The target was a T9SS type A sorting domain-containing protein from the Bacteroidota/Chlorobiota group.

Target sequence: MKKILVIVCFSFCSYSFGQEFSFELFFEDSEGNQDSIVLGYDQNATDDIDSAFGEDNIISVPYNSGLDVRVTDEQKALTNFPNPIPATYHTKTQIIQKNCPTSFSVLAIDIVTENWPVTITWNSTLFNDICRNGSVFTSINPGGWWDTGSPSEFECGFYRVILLNENQTVFCDNTDYPEFPTNDNYSYLTDDNKAVSVFWFTFGNEDILLNIEDHVLSNVKAYPNPTDDKLWFDINKTDLESDKVELMDINGKGVKIKLNDDNSISIENLENGIYFLKLKFKNGSVLLKKIIKN

Starting minibinder sequence: MYRIKLTESNQARFFGFMLLLVRLKRSPDKEQALRQVAEMLRRILAALRRDGKSEEDIEFVKRRLINQARHAARDHPDLVRRIFADV

Predicted structure:
Amino acid sequence: MKKILVIVCFSFCSYSFGQEFSFELFFEDSEGNQDSIVLGYDQNATDDIDSAFGEDNIISVPYNSGLDVRVTDEQKALTNFPNPIPATYHTKTQIIQKNCPTSFSVLAIDIVTENWPVTITWNSTLFNDICRNGSVFTSINPGGWWDTGSPSEFECGFYRVILLNENQTVFCDNTDYPEFPTNDNYSYLTDDNKAVSVFWFTFGNEDILLNIEDHVLSNVKAYPNPTDDKLWFDINKTDLESDKVELMDINGKGVKIKLNDDNSISIENLENGIYFLKLKFKNGSVLLKKIIKN
Amino acid sequence: MYRIKLTESNQARFFGFMLLLVRLKRSPDKEQALRQVAEMLRRILAALRRDGKSEEDIEFVKRRLINQARHAARDHPDLVRRIFADV
Repeated sequence: MKKILVIVCFSFCSYSFGQEFSFELFFEDSEGNQDSIVLGYDQNATDDIDSAFGEDNIISVPYNSGLDVRVTDEQKALTNFPNPIPATYHTKTQIIQKNCPTSFSVLAIDIVTENWPVTITWNSTLFNDICRNGSVFTSINPGGWWDTGSPSEFECGFYRVILLNENQTVFCDNTDYPEFPTNDNYSYLTDDNKAVSVFWFTFGNEDILLNIEDHVLSNVKAYPNPTDDKLWFDINKTDLESDKVELMDINGKGVKIKLNDDNSISIENLENGIYFLKLKFKNGSVLLKKIIKN
Repeated sequence: MYRIKLTESNQARFFGFMLLLVRLKRSPDKEQALRQVAEMLRRILAALRRDGKSEEDIEFVKRRLINQARHAARDHPDLVRRIFADV
């Protein structure tokens, strides 16, 4: 029997203005049970459940007997240590309020099954562009809190931080790593004794994640946008690491352009389209801005 | 046993630290890669202090993150000891 290739909409299909992004994560347990979730972002979305984006709250729906995978707001519970608050929603589709380039976000993914290991697969080519080239799936709890009563049989992804652009599958296995006996995974039991294993996902840009600082540069404006000729910045150019700024296409191919004395760059010779401006500051911070040349 | 409440910024630094461990595993220059890991660890610990975390919580995070780095660079134990000596 030939497997039907399910083609998820690739990032190539519409980098036109205002389009949302979404992708599917596919899960299969050791007994062949299957499930999937949809993650994405749109500037007009909310971080709550919004039926306009196909999101439904299924927290009251019983778990499937084989494999059940859900997105939750458990990340809010991380902020209420030491008395975690249960999630307020479960969903199969979560579209968060972000746009390209995506700023940091954390999404909790619950896997409920007795049939480990679980294989997780996705389309890695969707994560090569500047919007998402730092997107990560991990079993390592970013908040560092754990329910110490968690089942000890689960070690899935203990040392794994998975870049979605470098991988297309991951295996979650119940394997002890004696050199690192402390379980960093978060898991818990429901009232009816189902084991919930929690994993974490973030959309991200690699440069932003590696250069996070405590100051705010998000108010920097580049104008006019769209533009057909010049682009001005409301910055102090002495704060920049260089007198050149980088302007890139969605694949990260670009040029360095000298900043004029009036805090402008000339782009009249560029083809029409979408570009990403990268500003690197002396303090190590990086700012990415979407620019529309018309 | 240990439970640590992190801000969104500190969660992001955790992801940055983890990305540096991926780079460390693949890096031809382990010393430079480990120095970047150590610098991110210092930023995380400083942020925890600014957030008012106890010294017990800070030491827990420190030990955990150094152990991750030690495992990632287990072929270079003397380098790890030297670079993390002042952390």

All structures and binding outcomes described here came from computational prediction and were not measured.

## Variant 1: Y2F

Y2F, compared with the starting design as the first baseline, was predicted to roughly preserve affinity. In the binder's N-terminal loop, Y2 only grazed target F81, W145 and W146, and F2 similarly brushed W146 and D147. The tyrosine hydroxyl apparently contributed little in this arrangement, and the baseline stayed.

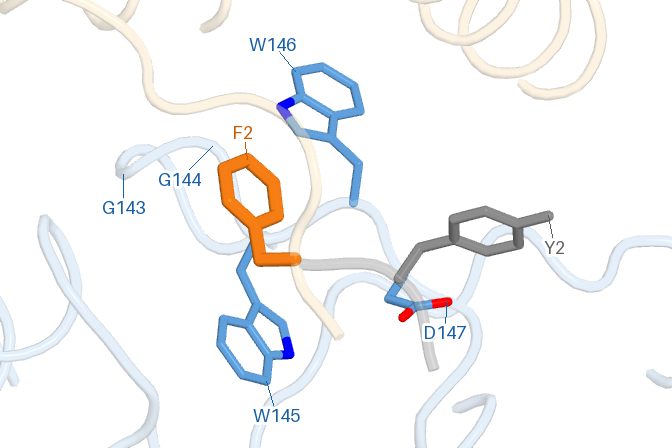
Y2F near target G143 to D147, with the old side chain in gray, the new one in orange and target residues in blue. Each close-up shows one of several predicted models, with close polar atoms joined by dashes; the text follows the consensus of the predictions, so the two can differ.

## Variant 2: R3K+V22A

Against the target, R3K+V22A made for an essentially unchanged binder in the model. In the loop, K3 kept the positive charge and the contact with target F81, but lost arginine's packing on W146 and its hydrogen bond to the P82 backbone. In helix 1, A22 settled against target V161, which valine had only skimmed. Neither substitution was kept.

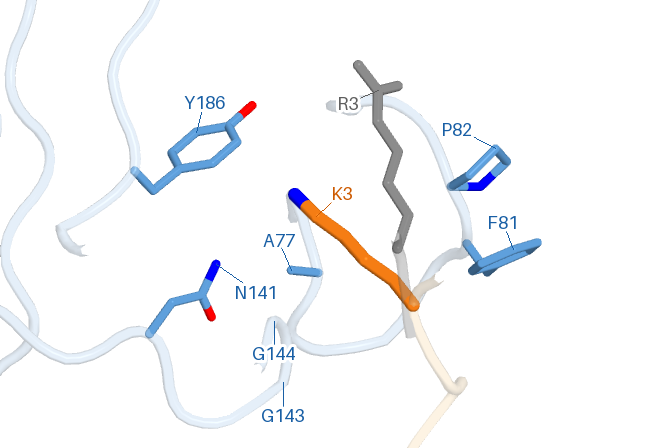
R3K beside target F81, P82 and neighboring residues.

## Variant 3: L19F+R64L

On this prediction, L19F+R64L would make binding weaker. In helix 1, F19 retained leucine's contacts with target L163 and L209 and added E206 and L210. In helix 3, however, L64 gave up arginine's packing on target W146 and its salt bridge to D184, and the binder shifted. Either the added bulk or the lost charge could have been responsible. The pair was discarded.

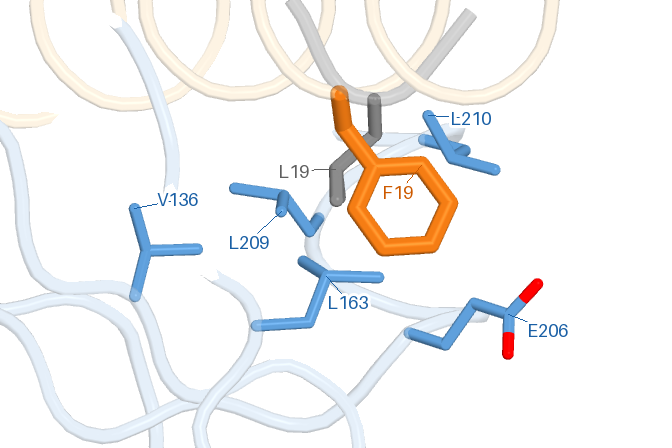
L19F among target V136, L163, E206, L209 and L210.

## Variant 4: F15I+Q68L

Adding F15I+Q68L to the binder was expected to make binding tighter. In helix 1, I15 still packed against target F104, V136, P142 and L209, though it no longer reached T138 or T202. In helix 3, L68 traded glutamine's hydrogen bond to target D184 for nonpolar contact with P151, while binder F60 gained contact with target D147. Compact aliphatic side chains may have seated the helices better, but the credit could not be divided. This pair became the baseline.

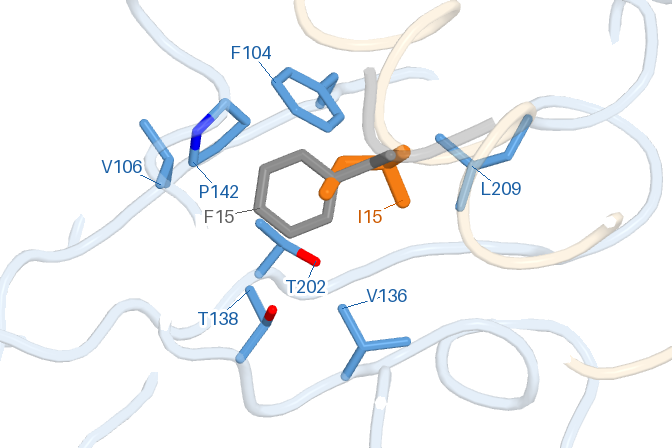
F15I in the site formed by target F104, V106, V136, T138, P142, T202 and L209.

## Variant 5: Y2R

Y2R was predicted to leave affinity near that of the baseline. Y2 had rested on target W146, whereas R2 only brushed W146 and D147, forming no salt bridge with the aspartate. Position 2 still seemed to carry little of the interface, and tyrosine stayed.

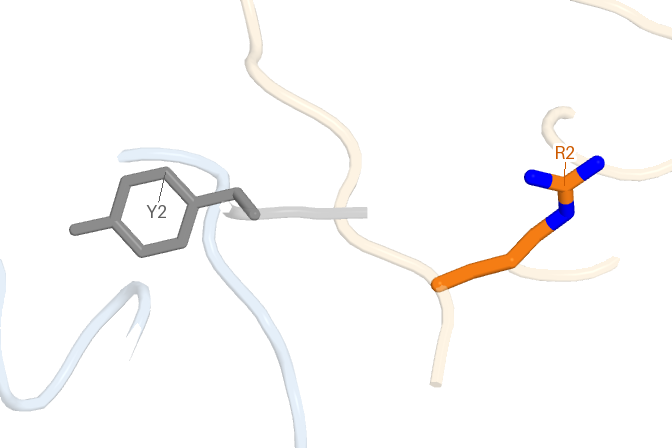
Y2R, with the old binder laid onto the new pose and no target residue close enough to draw.

## Variant 6: A12G

Against the target, A12G made for a better predicted binder. The methyl group of A12 in helix 1 had packed against target F104, while G12 lay only loosely beside F104, L209 and I212. Binder R13 gained a hydrogen bond to the target I212 backbone, and binder Y2 reached target L78. Glycine usually costs helix stability, but here the extra room may have let the helix settle more favorably. A12G joined the baseline.

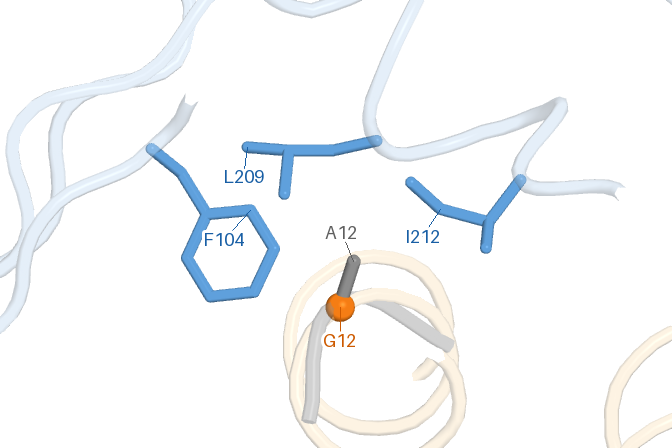
A12G facing target F104, L209 and I212.

## Variant 7: I4V

On this prediction, I4V would make binding stronger. Both isoleucine and valine at this loop position made a backbone-to-backbone hydrogen bond with target W145, so the direct contact did not explain the gain. Nearby, binder M1 gained packing on target T79 and binder R3 on target D147, while binder K5 left T79. The smaller side chain, still β-branched and suited to an extended backbone, perhaps helped the loop lie along the target. I4V was carried forward.

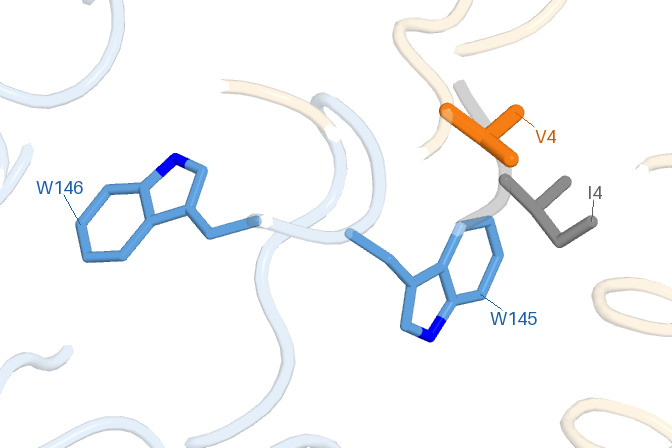
I4V alongside target W145 and W146.

## Variant 8: Y2M+G16W

Adding Y2M+G16W was expected to make binding much weaker. By now, Y2 hydrogen-bonded to the target Q75 backbone and packed against A77 and G143 to W146; M2 held no stable contact. In helix 1, tryptophan replaced a glycine lying near target L209 and L210, and pressed against both, as well as G134, L163 and E206. The binder shifted, and its M1 and R3 lost their backbone hydrogen bonds to the target. Losing the tyrosine, crowding the helix, or both could have explained the result. The baseline stayed.

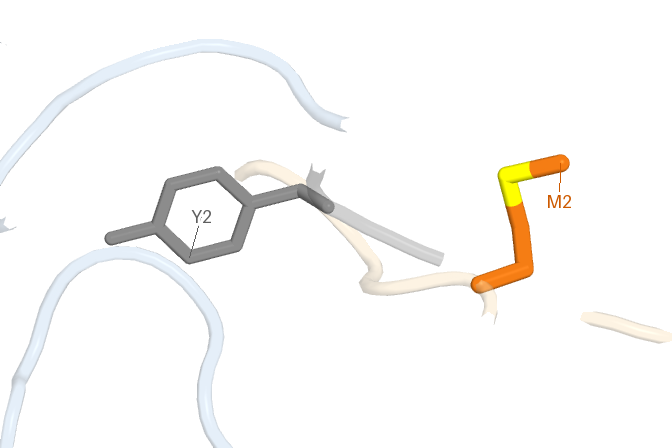
Y2M, with the old binder laid onto the new pose and no target residue within drawing range.

## Variant 9: Q11N+L68D

Q11N+L68D, compared with the baseline, was predicted to reduce affinity sharply. The shorter N11 in helix 1 kept target P142 and G143 but lost F104, as did binder I15. D68 formed a salt bridge with target R160 in place of leucine's packing, by then on I140. The new ion pair may have been poor compensation for lost hydrophobic contact, although neither substitution was tested alone. Both were dropped.

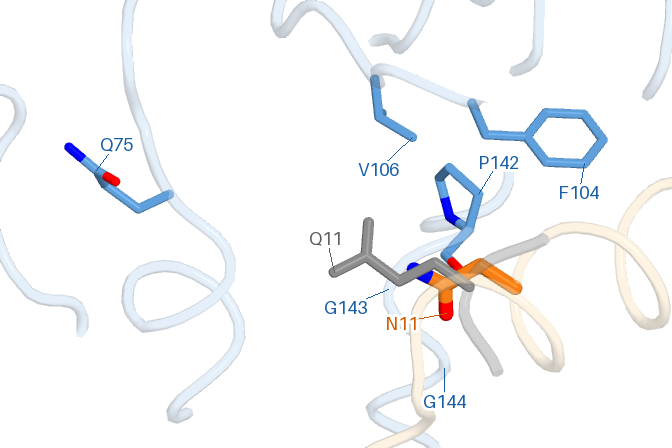
Q11N near target F104, P142, G143 and surrounding residues.

## Variant 10: Y2W+R43Y

Against the target, Y2W+R43Y made for a far worse binder in the model. W2 kept the packing on target G143 to W146, but its hydrogen bond moved from the Q75 backbone to that of L78. In helix 2, Y43 lost arginine's hydrogen bond to the target I212 backbone, and the salt bridge from binder R50 to target D214 also disappeared. The loop, helix 2 or both may have been unsettled, and the pair was not kept.

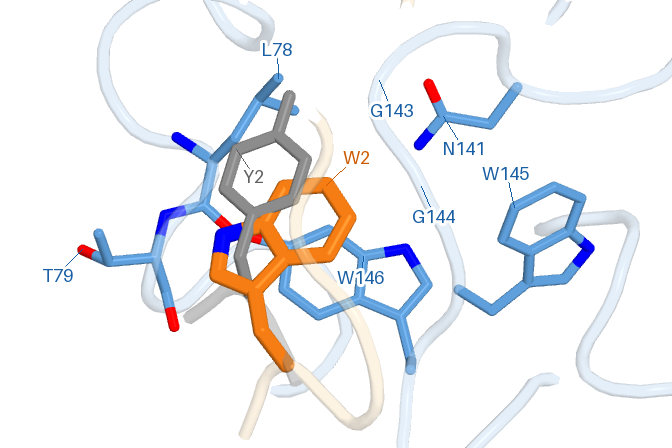
Y2W against target L78, T79 and G143 to W146.

## Variant 11: I15Y

On this prediction, I15Y would make binding much weaker. Y15 kept target P142 and T202 and reached V136, but lost F104 and L209. Farther away, binder Y2 lost contact with target G143 and G144. A long, rigid ring with a polar tip probably fitted this largely hydrophobic site less well than isoleucine, which remained.

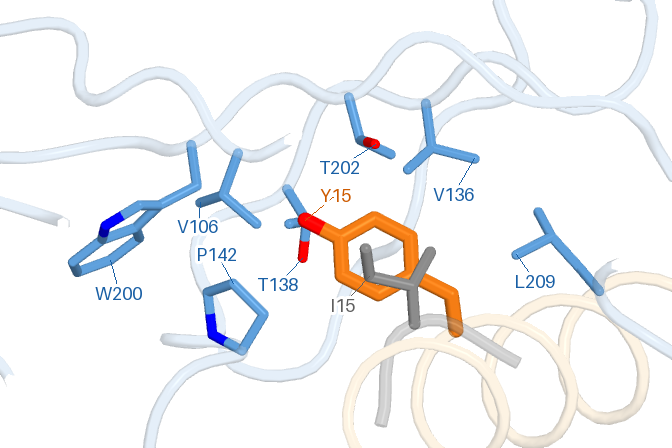
I15Y among target V136, T138, P142, W200, T202 and L209.

## Variant 12: V4Y

Adding V4Y was expected to weaken binding greatly. Y4 packed on target W146, but the backbone hydrogen bond to W145 was lost, as was the one between binder M1 and target D147. The binder also shifted. The bulky ring seemed to disrupt backbone pairing that mattered more than the new aromatic contact, so valine stayed.

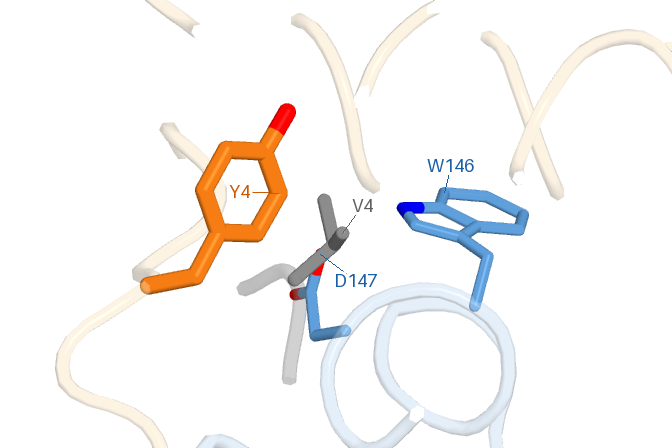
V4Y near target W146 and D147, with the old binder laid onto the new pose.

## Variant 13: R43H

R43H, compared with the baseline, was predicted to reduce affinity. Arginine had hydrogen-bonded to the target I212 backbone, whereas histidine made no lasting contact. Like the earlier tyrosine, it probably lacked the flexible reach to supply that bond. R43 was retained.

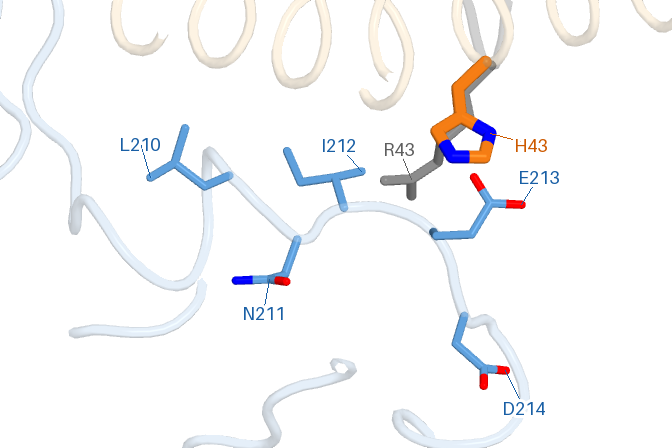
R43H opposite target L210 to D214.

## Variant 14: Y2R

Against the target, Y2R on the current baseline made for a worse predicted binder. R2 formed a backbone hydrogen bond with target D147 but lost tyrosine's broad packing and its bond to Q75, while binder R3 lost its backbone bond to target W145. The same substitution had been about neutral in variant 5, when Y2 touched little. Tyrosine apparently became valuable once the loop had settled, and it stayed.

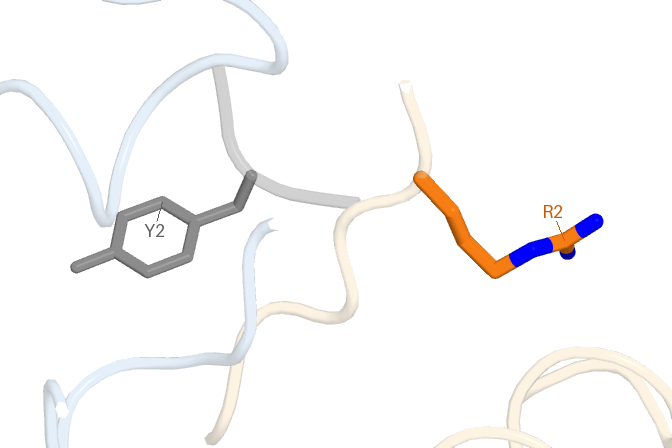
Y2R, with the old binder laid onto the new pose and no target residue near enough to show.

## Variant 15: R3G+G12A

On this prediction, R3G+G12A would make binding far weaker. G3 lost arginine's packing on target D147 and the backbone bond to W145. The backbone bond to D147 passed from binder M1 to Y2, suggesting that the more flexible loop had slipped. A12 regained contact with target F104 but undid a substitution that had helped on its own, so both changes may have contributed. Neither was kept.

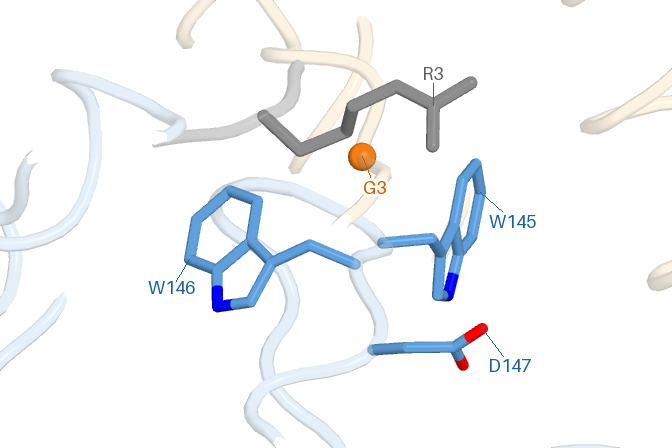
R3G beside target W145, W146 and D147.

## Variant 16: E8R

Adding E8R was expected to make little difference to binding. Both side chains packed on target F104 from helix 1, and arginine added a hydrogen bond to its backbone. Charge seemed unimportant here, and E8 stayed.

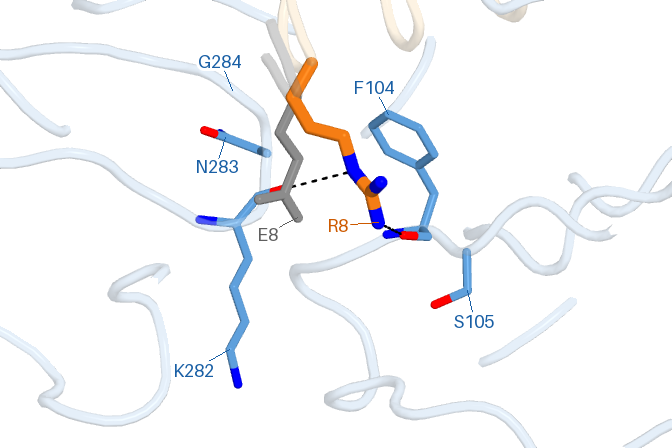
E8R near target F104, S105 and K282 to G284.

## Variant 17: L20Y

L20Y, compared with the baseline, was predicted to roughly preserve affinity. In helix 1, Y20 kept leucine's packing on target L210 and added a hydrogen bond to its backbone. That bond may merely have replaced one to water, and the baseline stood.

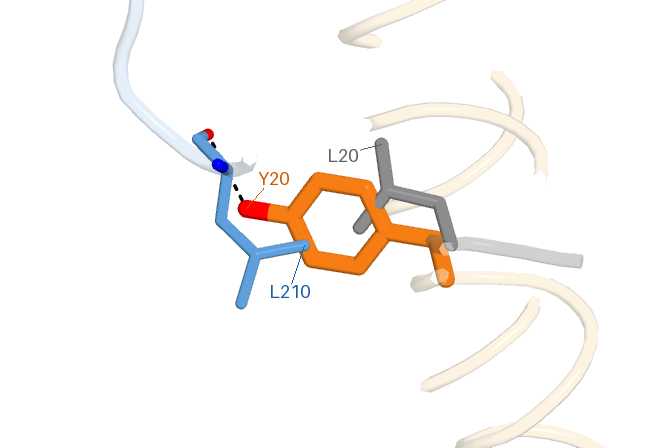
L20Y against target L210.

## The final design

The best design was variant 7, carrying I4V+A12G+F15I+Q68L. It had a confidently modelled interface and was predicted to bind far better than the starting design.

Final sequence: MYRVKLTESNQGRFIGFMLLLVRLKRSPDKEQALRQVAEMLRRILAALRRDGKSEEDIEFVKRRLINLARHAARDHPDLVRRIFADV

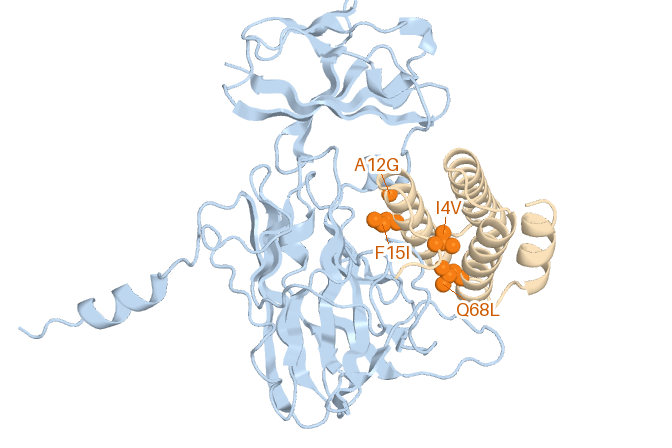
The final complex, with the target in pale blue, the binder in pale orange and side chains that differ from the start as orange spheres.

The predictions favored an N-terminal loop paired with the target backbone, with binder M1 bonded to target D147, R3 and V4 to W145, and L6 to G143. Once seated, this loop was best served by tyrosine at position 2 and a small β-branched residue at position 4.

On helix 1, they favored glycine at position 12 and a compact hydrophobic side chain at position 15, facing target F104, P142 and L209. Binder F14, M18, L19 and V22 extended this nonpolar face, while helix 3 covered target W145 and placed L68 on I140. At the edges, binder R13, R23, R26 and R50 paired with target acidic residues, and position 43 suited a long hydrogen-bond donor reaching the target I212 backbone. Positions 8 and 20 tolerated the changes tried.

The predictions argued against tyrosine at binder positions 4 and 15, and against rings at position 43. Tryptophan at 16, glycine at 3, asparagine at 11, aspartate at 68, phenylalanine at 19 and leucine at 64 also warranted caution, though each appeared only in a pair. Overall, they favored well-fitting side chains and intact backbone pairing over added bulk or an extra polar contact.